The target was a pyridoxamine 5'-phosphate oxidase N-terminal domain-containing protein from Mycobacteriales.

Target sequence: MASLHDPQIRDFLSSGPKIGQLGYLGKDGRPLVVPIWFIVRGDALVVSTAADSAKAKALRRDPRVVLTADVDTIPYAYVQVQGVAEVETNPPQSKETFLEIARRYLSEQEAATFVEQYGSVDLALVTIRPTKIVPVFETG

Starting minibinder sequence: MSEELREFEEAIIKILKELEELLRVVKALDEEELEEARRPLRYFELMFGISIYDDDDDDEDDRKNIRNFLYRYLRNKYAPEDSEFYKRKFLKK

Folding the sequences together gives this model.
Amino acid sequence: MASLHDPQIRDFLSSGPKIGQLGYLGKDGRPLVVPIWFIVRGDALVVSTAADSAKAKALRRDPRVVLTADVDTIPYAYVQVQGVAEVETNPPQSKETFLEIARRYLSEQEAATFVEQYGSVDLALVTIRPTKIVPVFETG
Amino acid sequence: MSEELREFEEAIIKILKELEELLRVVKALDEEELEEARRPLRYFELMFGISIYDDDDDDEDDRKNIRNFLYRYLRNKYAPEDSEFYKRKFLKK
Repeated sequence: MASLHDPQIRDFLSSGPKIGQLGYLGKDGRPLVVPIWFIVRGDALVVSTAADSAKAKALRRDPRVVLTADVDTIPYAYVQVQGVAEVETNPPQSKETFLEIARRYLSEQEAATFVEQYGSVDLALVTIRPTKIVPVFETG
Repeated sequence: MSEELREFEEAIIKILKELEELLRVVKALDEEELEEARRPLRYFELMFGISIYDDDDDDEDDRKNIRNFLYRYLRNKYAPEDSEFYKRKFLKK
């Protein structure tokens, strides 16, 4: 079974600043997909958003999600993670996690500046527990 | 009582003048400056998973968060009268 403990899957999802395409169910059950920053942590994927965002409200209402990361150059590859979202409002680790996510995509100085500008916002920490992982790796 | 109302009025006028100045600055940005301003907006959108262009799901809390971000970003980067940008754009004639 594919898992986040598989080194190939974990390395793909963790390497480089890959943007995740997060799928979730909006109001009225409409499928929505947005680009979002994420990290791999333990057996889960983690994203952050504002505690009062429409996304946080939607995930509390229906926690089913999918996140896909891919590359758009040959050899093509992607990993699709289907899962269930756990949403925590402003947990103790929220600011540290926000910084960790920013550091994946920004230089250290940019990340520190970004976090200082928005670190006082009440955050929702979203932990995505995988239920199914579909990896597709092409060698050429 | 009338003193409290005067202070309230002055506070409102100050906020409106700050917004008016930011509008003037934004209207003065050239294409290259607008492109530079978009990058921090993109970081905000990617961190929070929202878009400043999305008017679907018209959520008042998302709109509030976007406005607060834009105001703070634009003010910090462009509005202080002694900023490098402001000096180049408005004081060098």

All structures and outcomes here came from comparing computed models, and none was measured.

## Mutant 1

With P40W in helix 3 and D61N in helix 4, the binder ranked higher than the starting design. Pro40 had made no steady contact, whereas the large ring of Trp40 lay against target Glu110, Thr113 and Phe114. Binder Asp61 had formed a salt bridge with target Lys57, but it also sat near the like charge of target Asp52. Neutral Asn61 gave up the bridge and hydrogen-bonded to the Asp52 backbone. Added packing and relief of repulsion could each have helped, and both changes were kept in the working design.

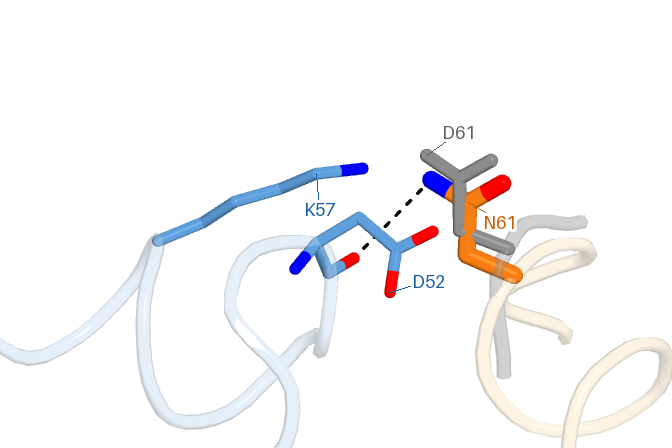
D61N beside target Asp52 and Lys57, with the old side chain in gray, the new one in orange and target residues in blue. Here and below, any dashes link polar atoms that lie close in one sampled model; a bond that most other predictions lack is treated as absent in the text.

## Mutant 2

The helix 4 changes D62E and F69W were predicted to impair binding. Glu62 kept the contacts with target Ser53 and Ala54, and Trp69 added a hydrogen bond to its packing against target Tyr118. Elsewhere, however, binder Asp59 lost target Ala54 and Lys57, and binder Asn65 lost its hydrogen bond to target Asp52. The larger side chains may have displaced their neighbors, and neither was kept.

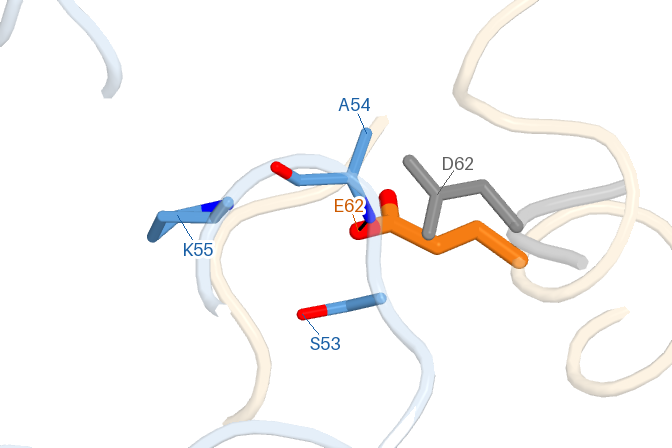
D62E with target Ser53, Ala54 and Lys55.

## Mutant 3

The calculation favored F48I in helix 3 combined with R72V in helix 4. Ile48 preserved the backbone hydrogen bond to target Thr49 and the packing against Thr49 and Ala50, but no longer reached Phe98 or Leu123. Val72 rested against target Gln117 and Tyr118, without the arginine's hydrogen bond to the Gln117 backbone. The contacts, mostly losses, did not explain the gain. Both changes entered the working design.

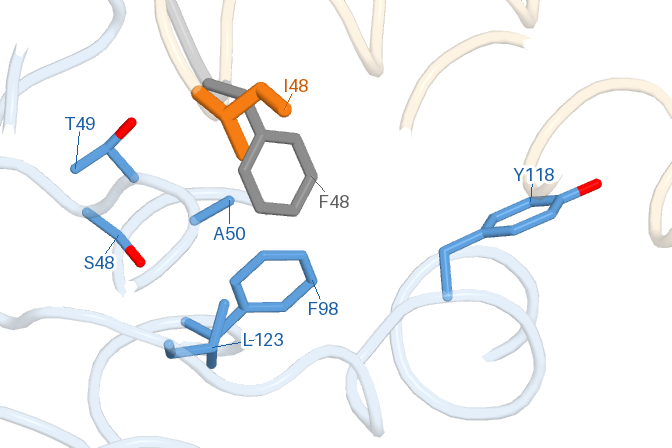
F48I among target Thr49, Ala50, Phe98 and Leu123.

## Mutant 4

A mutant carrying I50V in a loop and F69Y in helix 4 ranked lower and was set aside. Binder residue 50 had no steady target contact in either form. Where Phe69 had touched only target Tyr118, Tyr69 also reached Phe114 and hydrogen-bonded to Gln117. Tyr118 meanwhile gained a contact with binder Phe44 and lost one with Val72. These contacts offered no clear cause, although shortening residue 50 might have altered the binder's own packing.

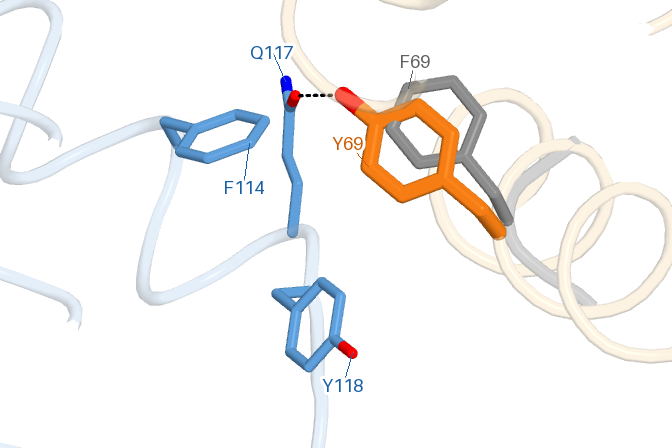
F69Y beside target Phe114, Gln117 and Tyr118.

## Mutant 5

Y43A and I48F, both in helix 3, were disfavored. Tyr43 had spanned target Trp37, Leu106 and Phe114, but alanine reached only Trp37. The restored Phe48 added target Phe98, Val121 and Leu123 to that position's contacts. Uncovering the hydrophobic patch beneath Tyr43 was a plausible cost, though the two effects were not separated. The working design stayed as it was.

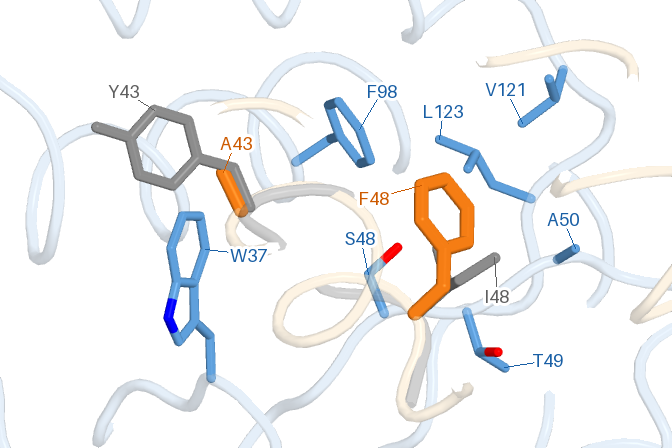
I48F and Y43A with target Trp37, Thr49, Phe98, Val121 and Leu123.

## Mutant 6

Pairing D59L in a loop with N65R in helix 4 was predicted to impair binding severely. Asp59 by now only grazed target Ala54, and Leu59 found no steady partner. Arg65 replaced the asparagine's hydrogen bond to target Asp52 with a salt bridge and touched target Ala50 and Val121, but binder Lys64 lost its own bridge to Asp52. The arginine thus seemed to compete for an existing partner, bringing no net gain in charge pairing. Neither change was retained.

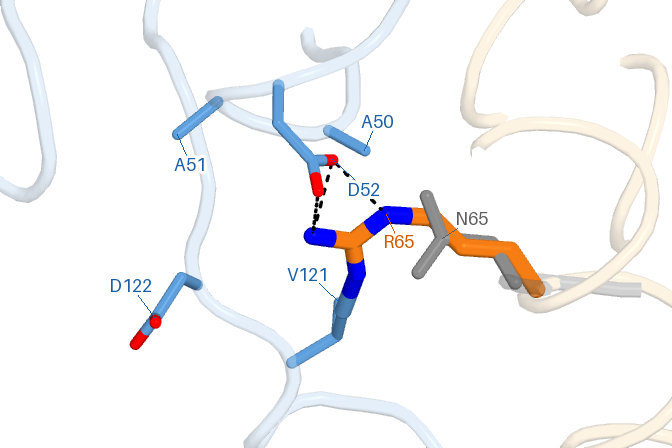
N65R near target Ala50, Asp52 and Val121.

## Mutant 7

L46D in helix 3 and N65G in helix 4 ranked far lower and were discarded. The binder could not be placed reliably, so only the earlier contacts offered clues. Leu46 had nestled against target Ile19, Pro35 and Trp37, a nonpolar surface poorly suited to a charged aspartate. Glycine at 65 removed the side chain that had hydrogen-bonded to target Asp52, and may also have loosened the helix.

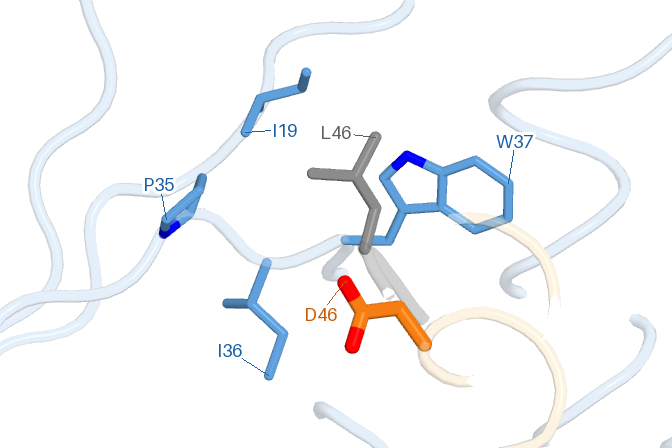
L46D laid onto the earlier design's pose, beside target Ile19, Pro35, Ile36 and Trp37.

## Mutant 8

Together, E20P in helix 2 and V72N in helix 4 were predicted to improve binding. Binder residue 20 made no steady target contact before or after, and Asn72 gave up the valine's packing against target Gln117 and Tyr118. The interface therefore supplied no explanation, and since proline usually disturbs helices, the result implied no general rule. Both changes were carried forward.

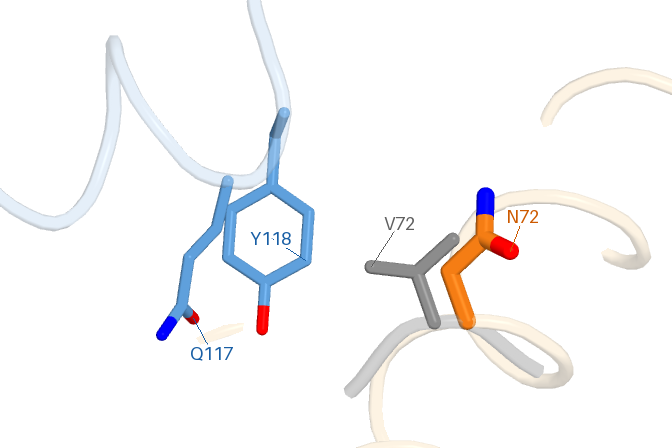
V72N with target Gln117 and Tyr118.

## Mutant 9

Combining I48F with F69Y left the ranking about the same. Phe48 gained target Phe98, Tyr118 and Leu123, plus a backbone hydrogen bond to Lys55, while Tyr69 again reached target Phe114 and Gln117. Further contacts appeared elsewhere, including a salt bridge from binder Asp58 to target Lys27. A more extensive interface thus did not ensure better predicted binding, and the working design kept Ile48 and Phe69.

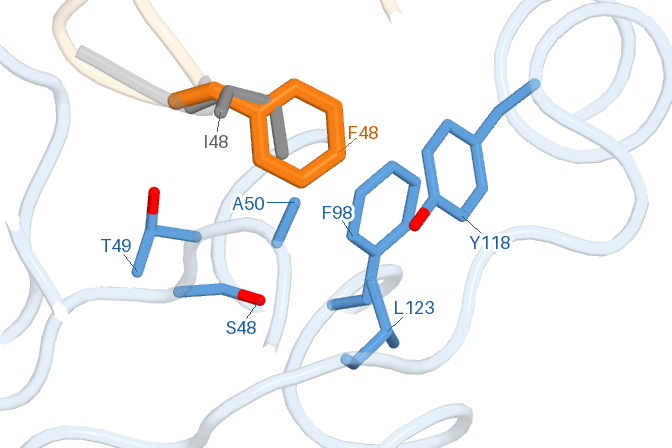
I48F among target Thr49, Ala50, Phe98, Tyr118 and Leu123.

## Mutant 10

The calculation disfavored I48R with N65E, and both were dropped. Arg48 hydrogen-bonded to target Thr49 but no longer touched Ala50. Glu65 touched Ala50 but lost the hydrogen bond to target Asp52. The bridge from binder Lys64 to Asp52 also disappeared, as did the contact of binder Asp62 with target Ser53. A new negative charge near Asp52 may have unsettled this polar network.

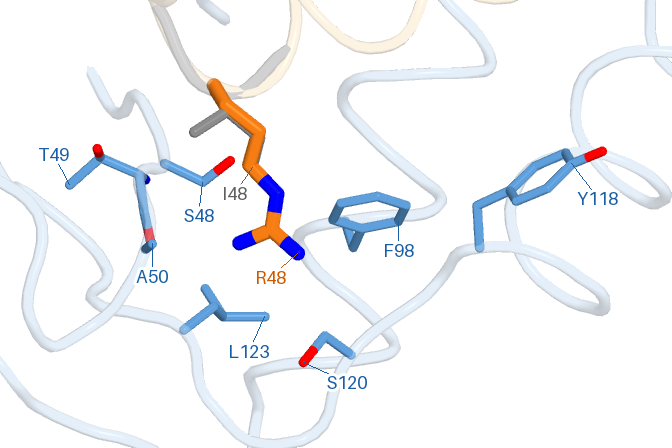
I48R near target Ser48, Thr49, Ala50 and Phe98.

## Mutant 11

Two helix 3 changes, R42P and L46V, gave a mutant that ranked far lower. No dependable model of the complex emerged. Arg42 had only brushed target Pro35, but proline lacks the backbone NH used in helical hydrogen bonding and could have distorted this stretch. Valine also shortened the side chain facing target Ile19, Pro35 and Trp37. Either change might have been responsible, and neither was kept.

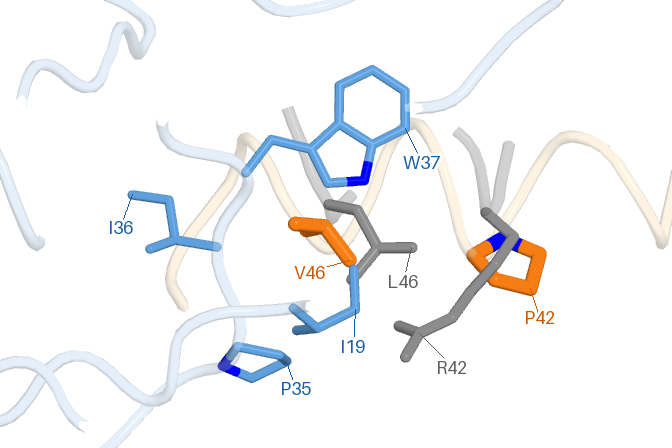
L46V and R42P with target Ile19, Pro35, Ile36 and Trp37.

## Mutant 12

L46V, paired this time with K64I in helix 4, was strongly disfavored. Val46 retained the leucine's contacts and even added target Ile36, although neighboring binder Met47 lost target Ala102. Ile64 could not replace the lysine's salt bridge to target Asp52. That bridge was the most obvious loss, but the shorter, beta-branched valine may also have fitted less well. The working design was unchanged.

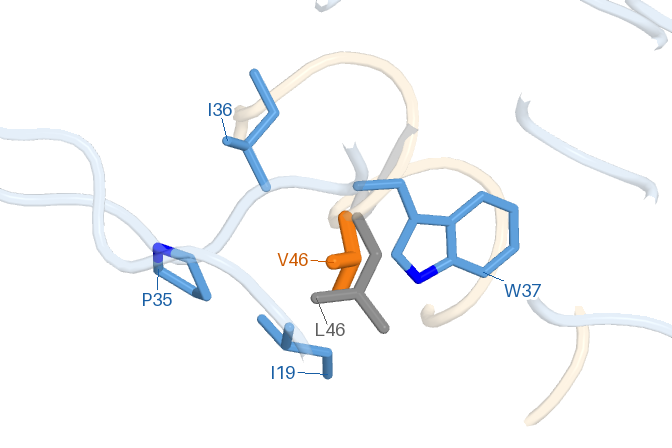
L46V against target Ile19, Pro35, Ile36 and Trp37.

## Mutant 13

A large impairment of binding was predicted for F44W and L46G in helix 3. Trp44 kept the contact with target Phe114 and added Tyr118. Gly46 still made the backbone-to-backbone hydrogen bond with target Trp37, but lost all packing against Ile19, Pro35 and Trp37. This suggested that the hydrogen bond was insufficient without the leucine side chain, although a cost from Trp44 could not be excluded. The pair was rejected.

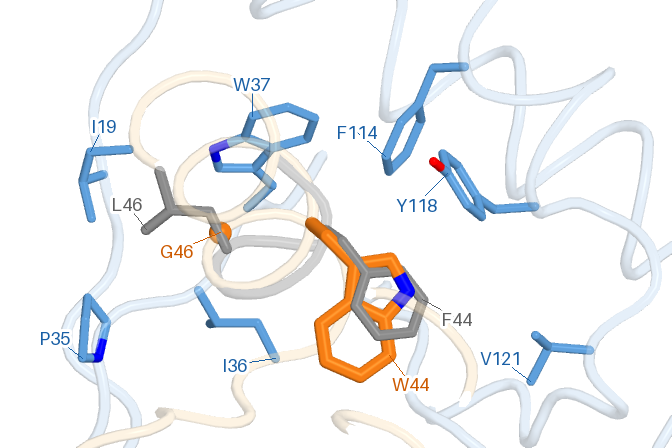
L46G and F44W with target Ile19, Pro35, Trp37, Phe114 and Tyr118.

## Mutant 14

D59A with F69Y made no appreciable difference to the ranking, and neither was adopted. Ala59, like the aspartate, barely reached target Ala54. Tyr69 once more added target Phe114 and Gln117, and binder Trp40 and Tyr73 also met Gln117. The tyrosine's hydrogen bond to Gln117 had now appeared in several combinations without an accompanying gain, perhaps because it merely replaced bonds to water.

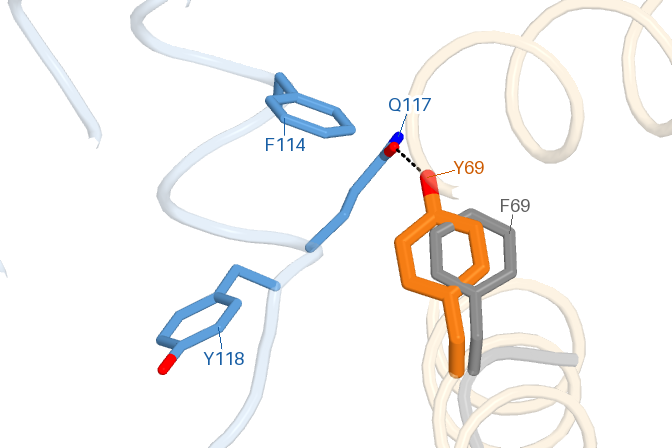
F69Y near target Phe114, Gln117 and Tyr118.

## Mutant 15

The loop changes G49Y and D56W ranked far below the working design and were abandoned. The binder's placement became uncertain. Previously, Gly49 had hydrogen-bonded through its backbone to target Lys55, and Asp56 had formed a salt bridge with target Arg30. Tyrosine may have been too bulky or unable to adopt the glycine's backbone shape, while tryptophan could not supply the aspartate's charge.

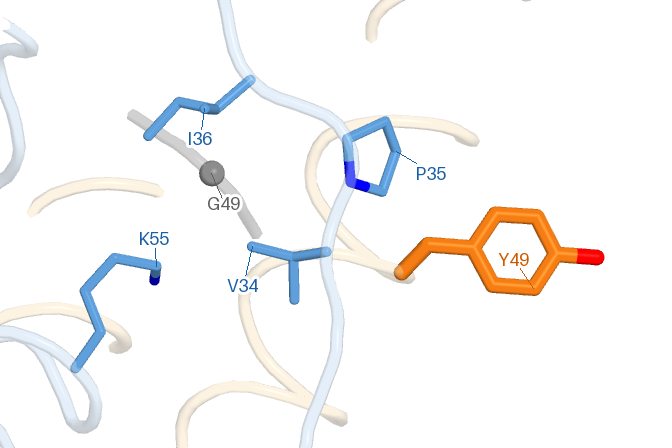
G49Y laid onto the earlier design's pose, near target Val34, Pro35, Ile36 and Lys55.

## Mutant 16

The calculation strongly disfavored F44L with D56K. Leu44 lost the phenylalanine's contact with target Phe114, which binder Phe69 now touched. Lys56 reversed the charge that had paired with target Arg30, and the salt bridge vanished. Both losses were plausible causes, so their shares remained unknown. Phe44 and Asp56 stayed in the working design.

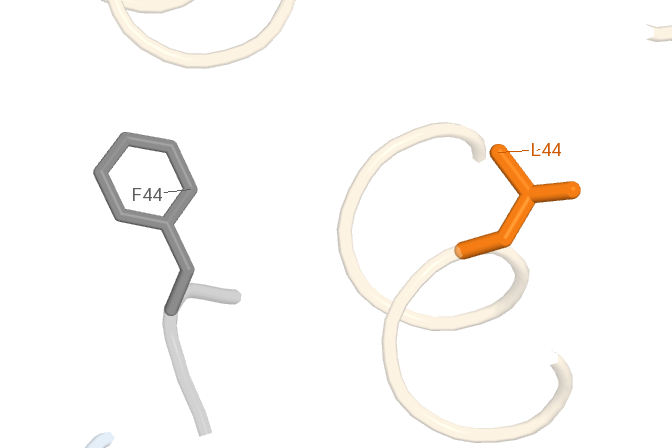
F44L with the old binder laid onto the new pose, and no target residue close enough to be drawn.

## Mutant 17

L46F in helix 3 and I50M in the following loop were predicted to impair binding greatly, and were not kept. The complex could not be modelled with confidence. Ile50 had made only a glancing contact with target Lys55, whereas Leu46 had sat against target Ile19, Pro35 and Trp37, where a rigid aromatic ring may not have fitted. Taken with the aspartate, valine and glycine mutants, this suggested a need for leucine's shape as well as its hydrophobicity.

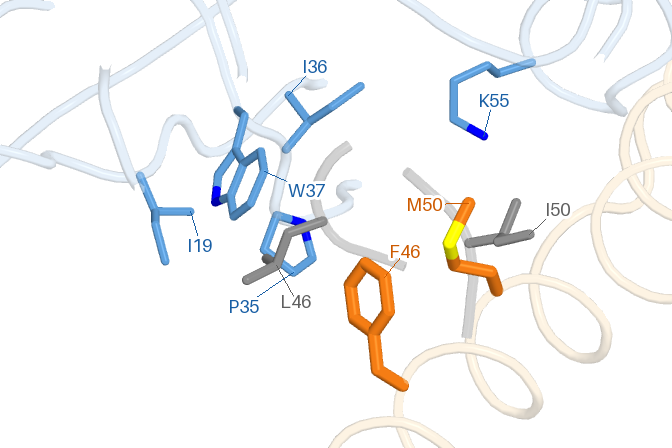
L46F and I50M laid onto the earlier design's pose, with target Ile19, Pro35, Trp37 and Lys55.

## Mutant 18

With F44L and M47V in helix 3, the binder ranked far lower. This time Leu44 touched target Phe114 and Tyr118. Val47 kept target Trp37, Phe98 and Phe114 but fell short of Ile101 and Ala102, which the long, flexible methionine had reached. New contacts from binder Ile48 and Phe69 did not compensate. An underfilled hydrophobic pocket was a reasonable inference, though losing the ring at 44 may also have mattered. Both changes were discarded.

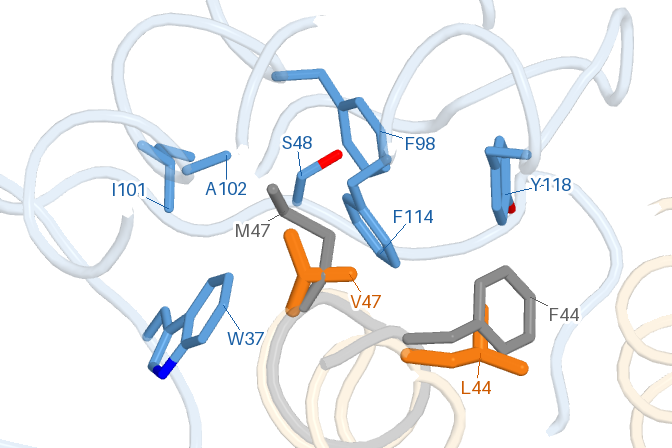
M47V and F44L among target Trp37, Phe98, Ile101, Ala102, Phe114 and Tyr118.

## The final design

The best design overall was mutant 8, which carried E20P, P40W, F48I, D61N and R72N relative to the start. It ranked far higher than the starting design, and its interface was predicted with confidence.

Final sequence: MSEELREFEEAIIKILKELPELLRVVKALDEEELEEARRWLRYFELMIGISIYDDDDDDENDRKNIRNFLYNYLRNKYAPEDSEFYKRKFLKK

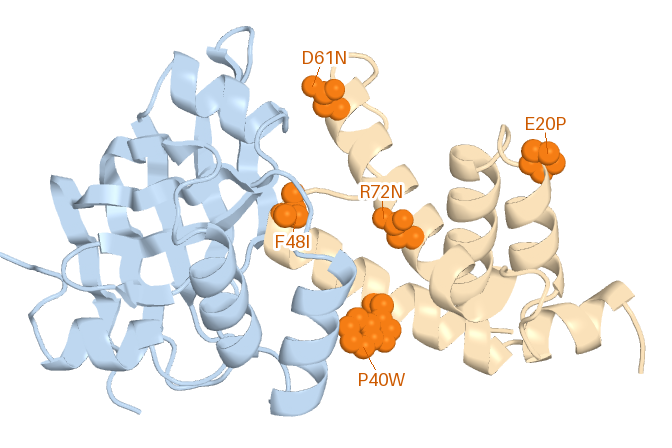
The whole final complex, with the target in pale blue, the binder in pale orange and side chains that differ from the start as orange spheres.

## What the target wants from a binder

The predictions favored a hydrophobic face on binder helix 3. Leu46 covered target Ile19, Pro35 and Trp37 while pairing with the Trp37 backbone, and the long Met47 reached toward target Phe98, Ile101 and Ala102. Aromatic binder residues Trp40, Tyr43 and Phe44 surrounded target Phe114. Isoleucine sufficed at binder position 48, followed by a glycine whose backbone met target Lys55.

Around this core, the favored designs matched the target's polar groups. Binder Asp56 paired with target Arg30, and binder Asp62 hydrogen-bonded to the backbone of target Ala54. Target Asp52 was met by a positive Lys64 and neutral Asn61 and Asn65 on helix 4. Farther along that helix, Phe69 and Tyr73 lay against target Tyr118.

The predictions argued against replacing binder Leu46, shrinking residues 43, 44 or 47, enlarging Gly49, putting proline at 42, breaking the salt bridges from 56 and 64, or placing an acid at 61 or 65. Extra contacts from larger residues at 48 and 69 brought no evident benefit. Because changes were always made in pairs, each of these single-position preferences remained an inference.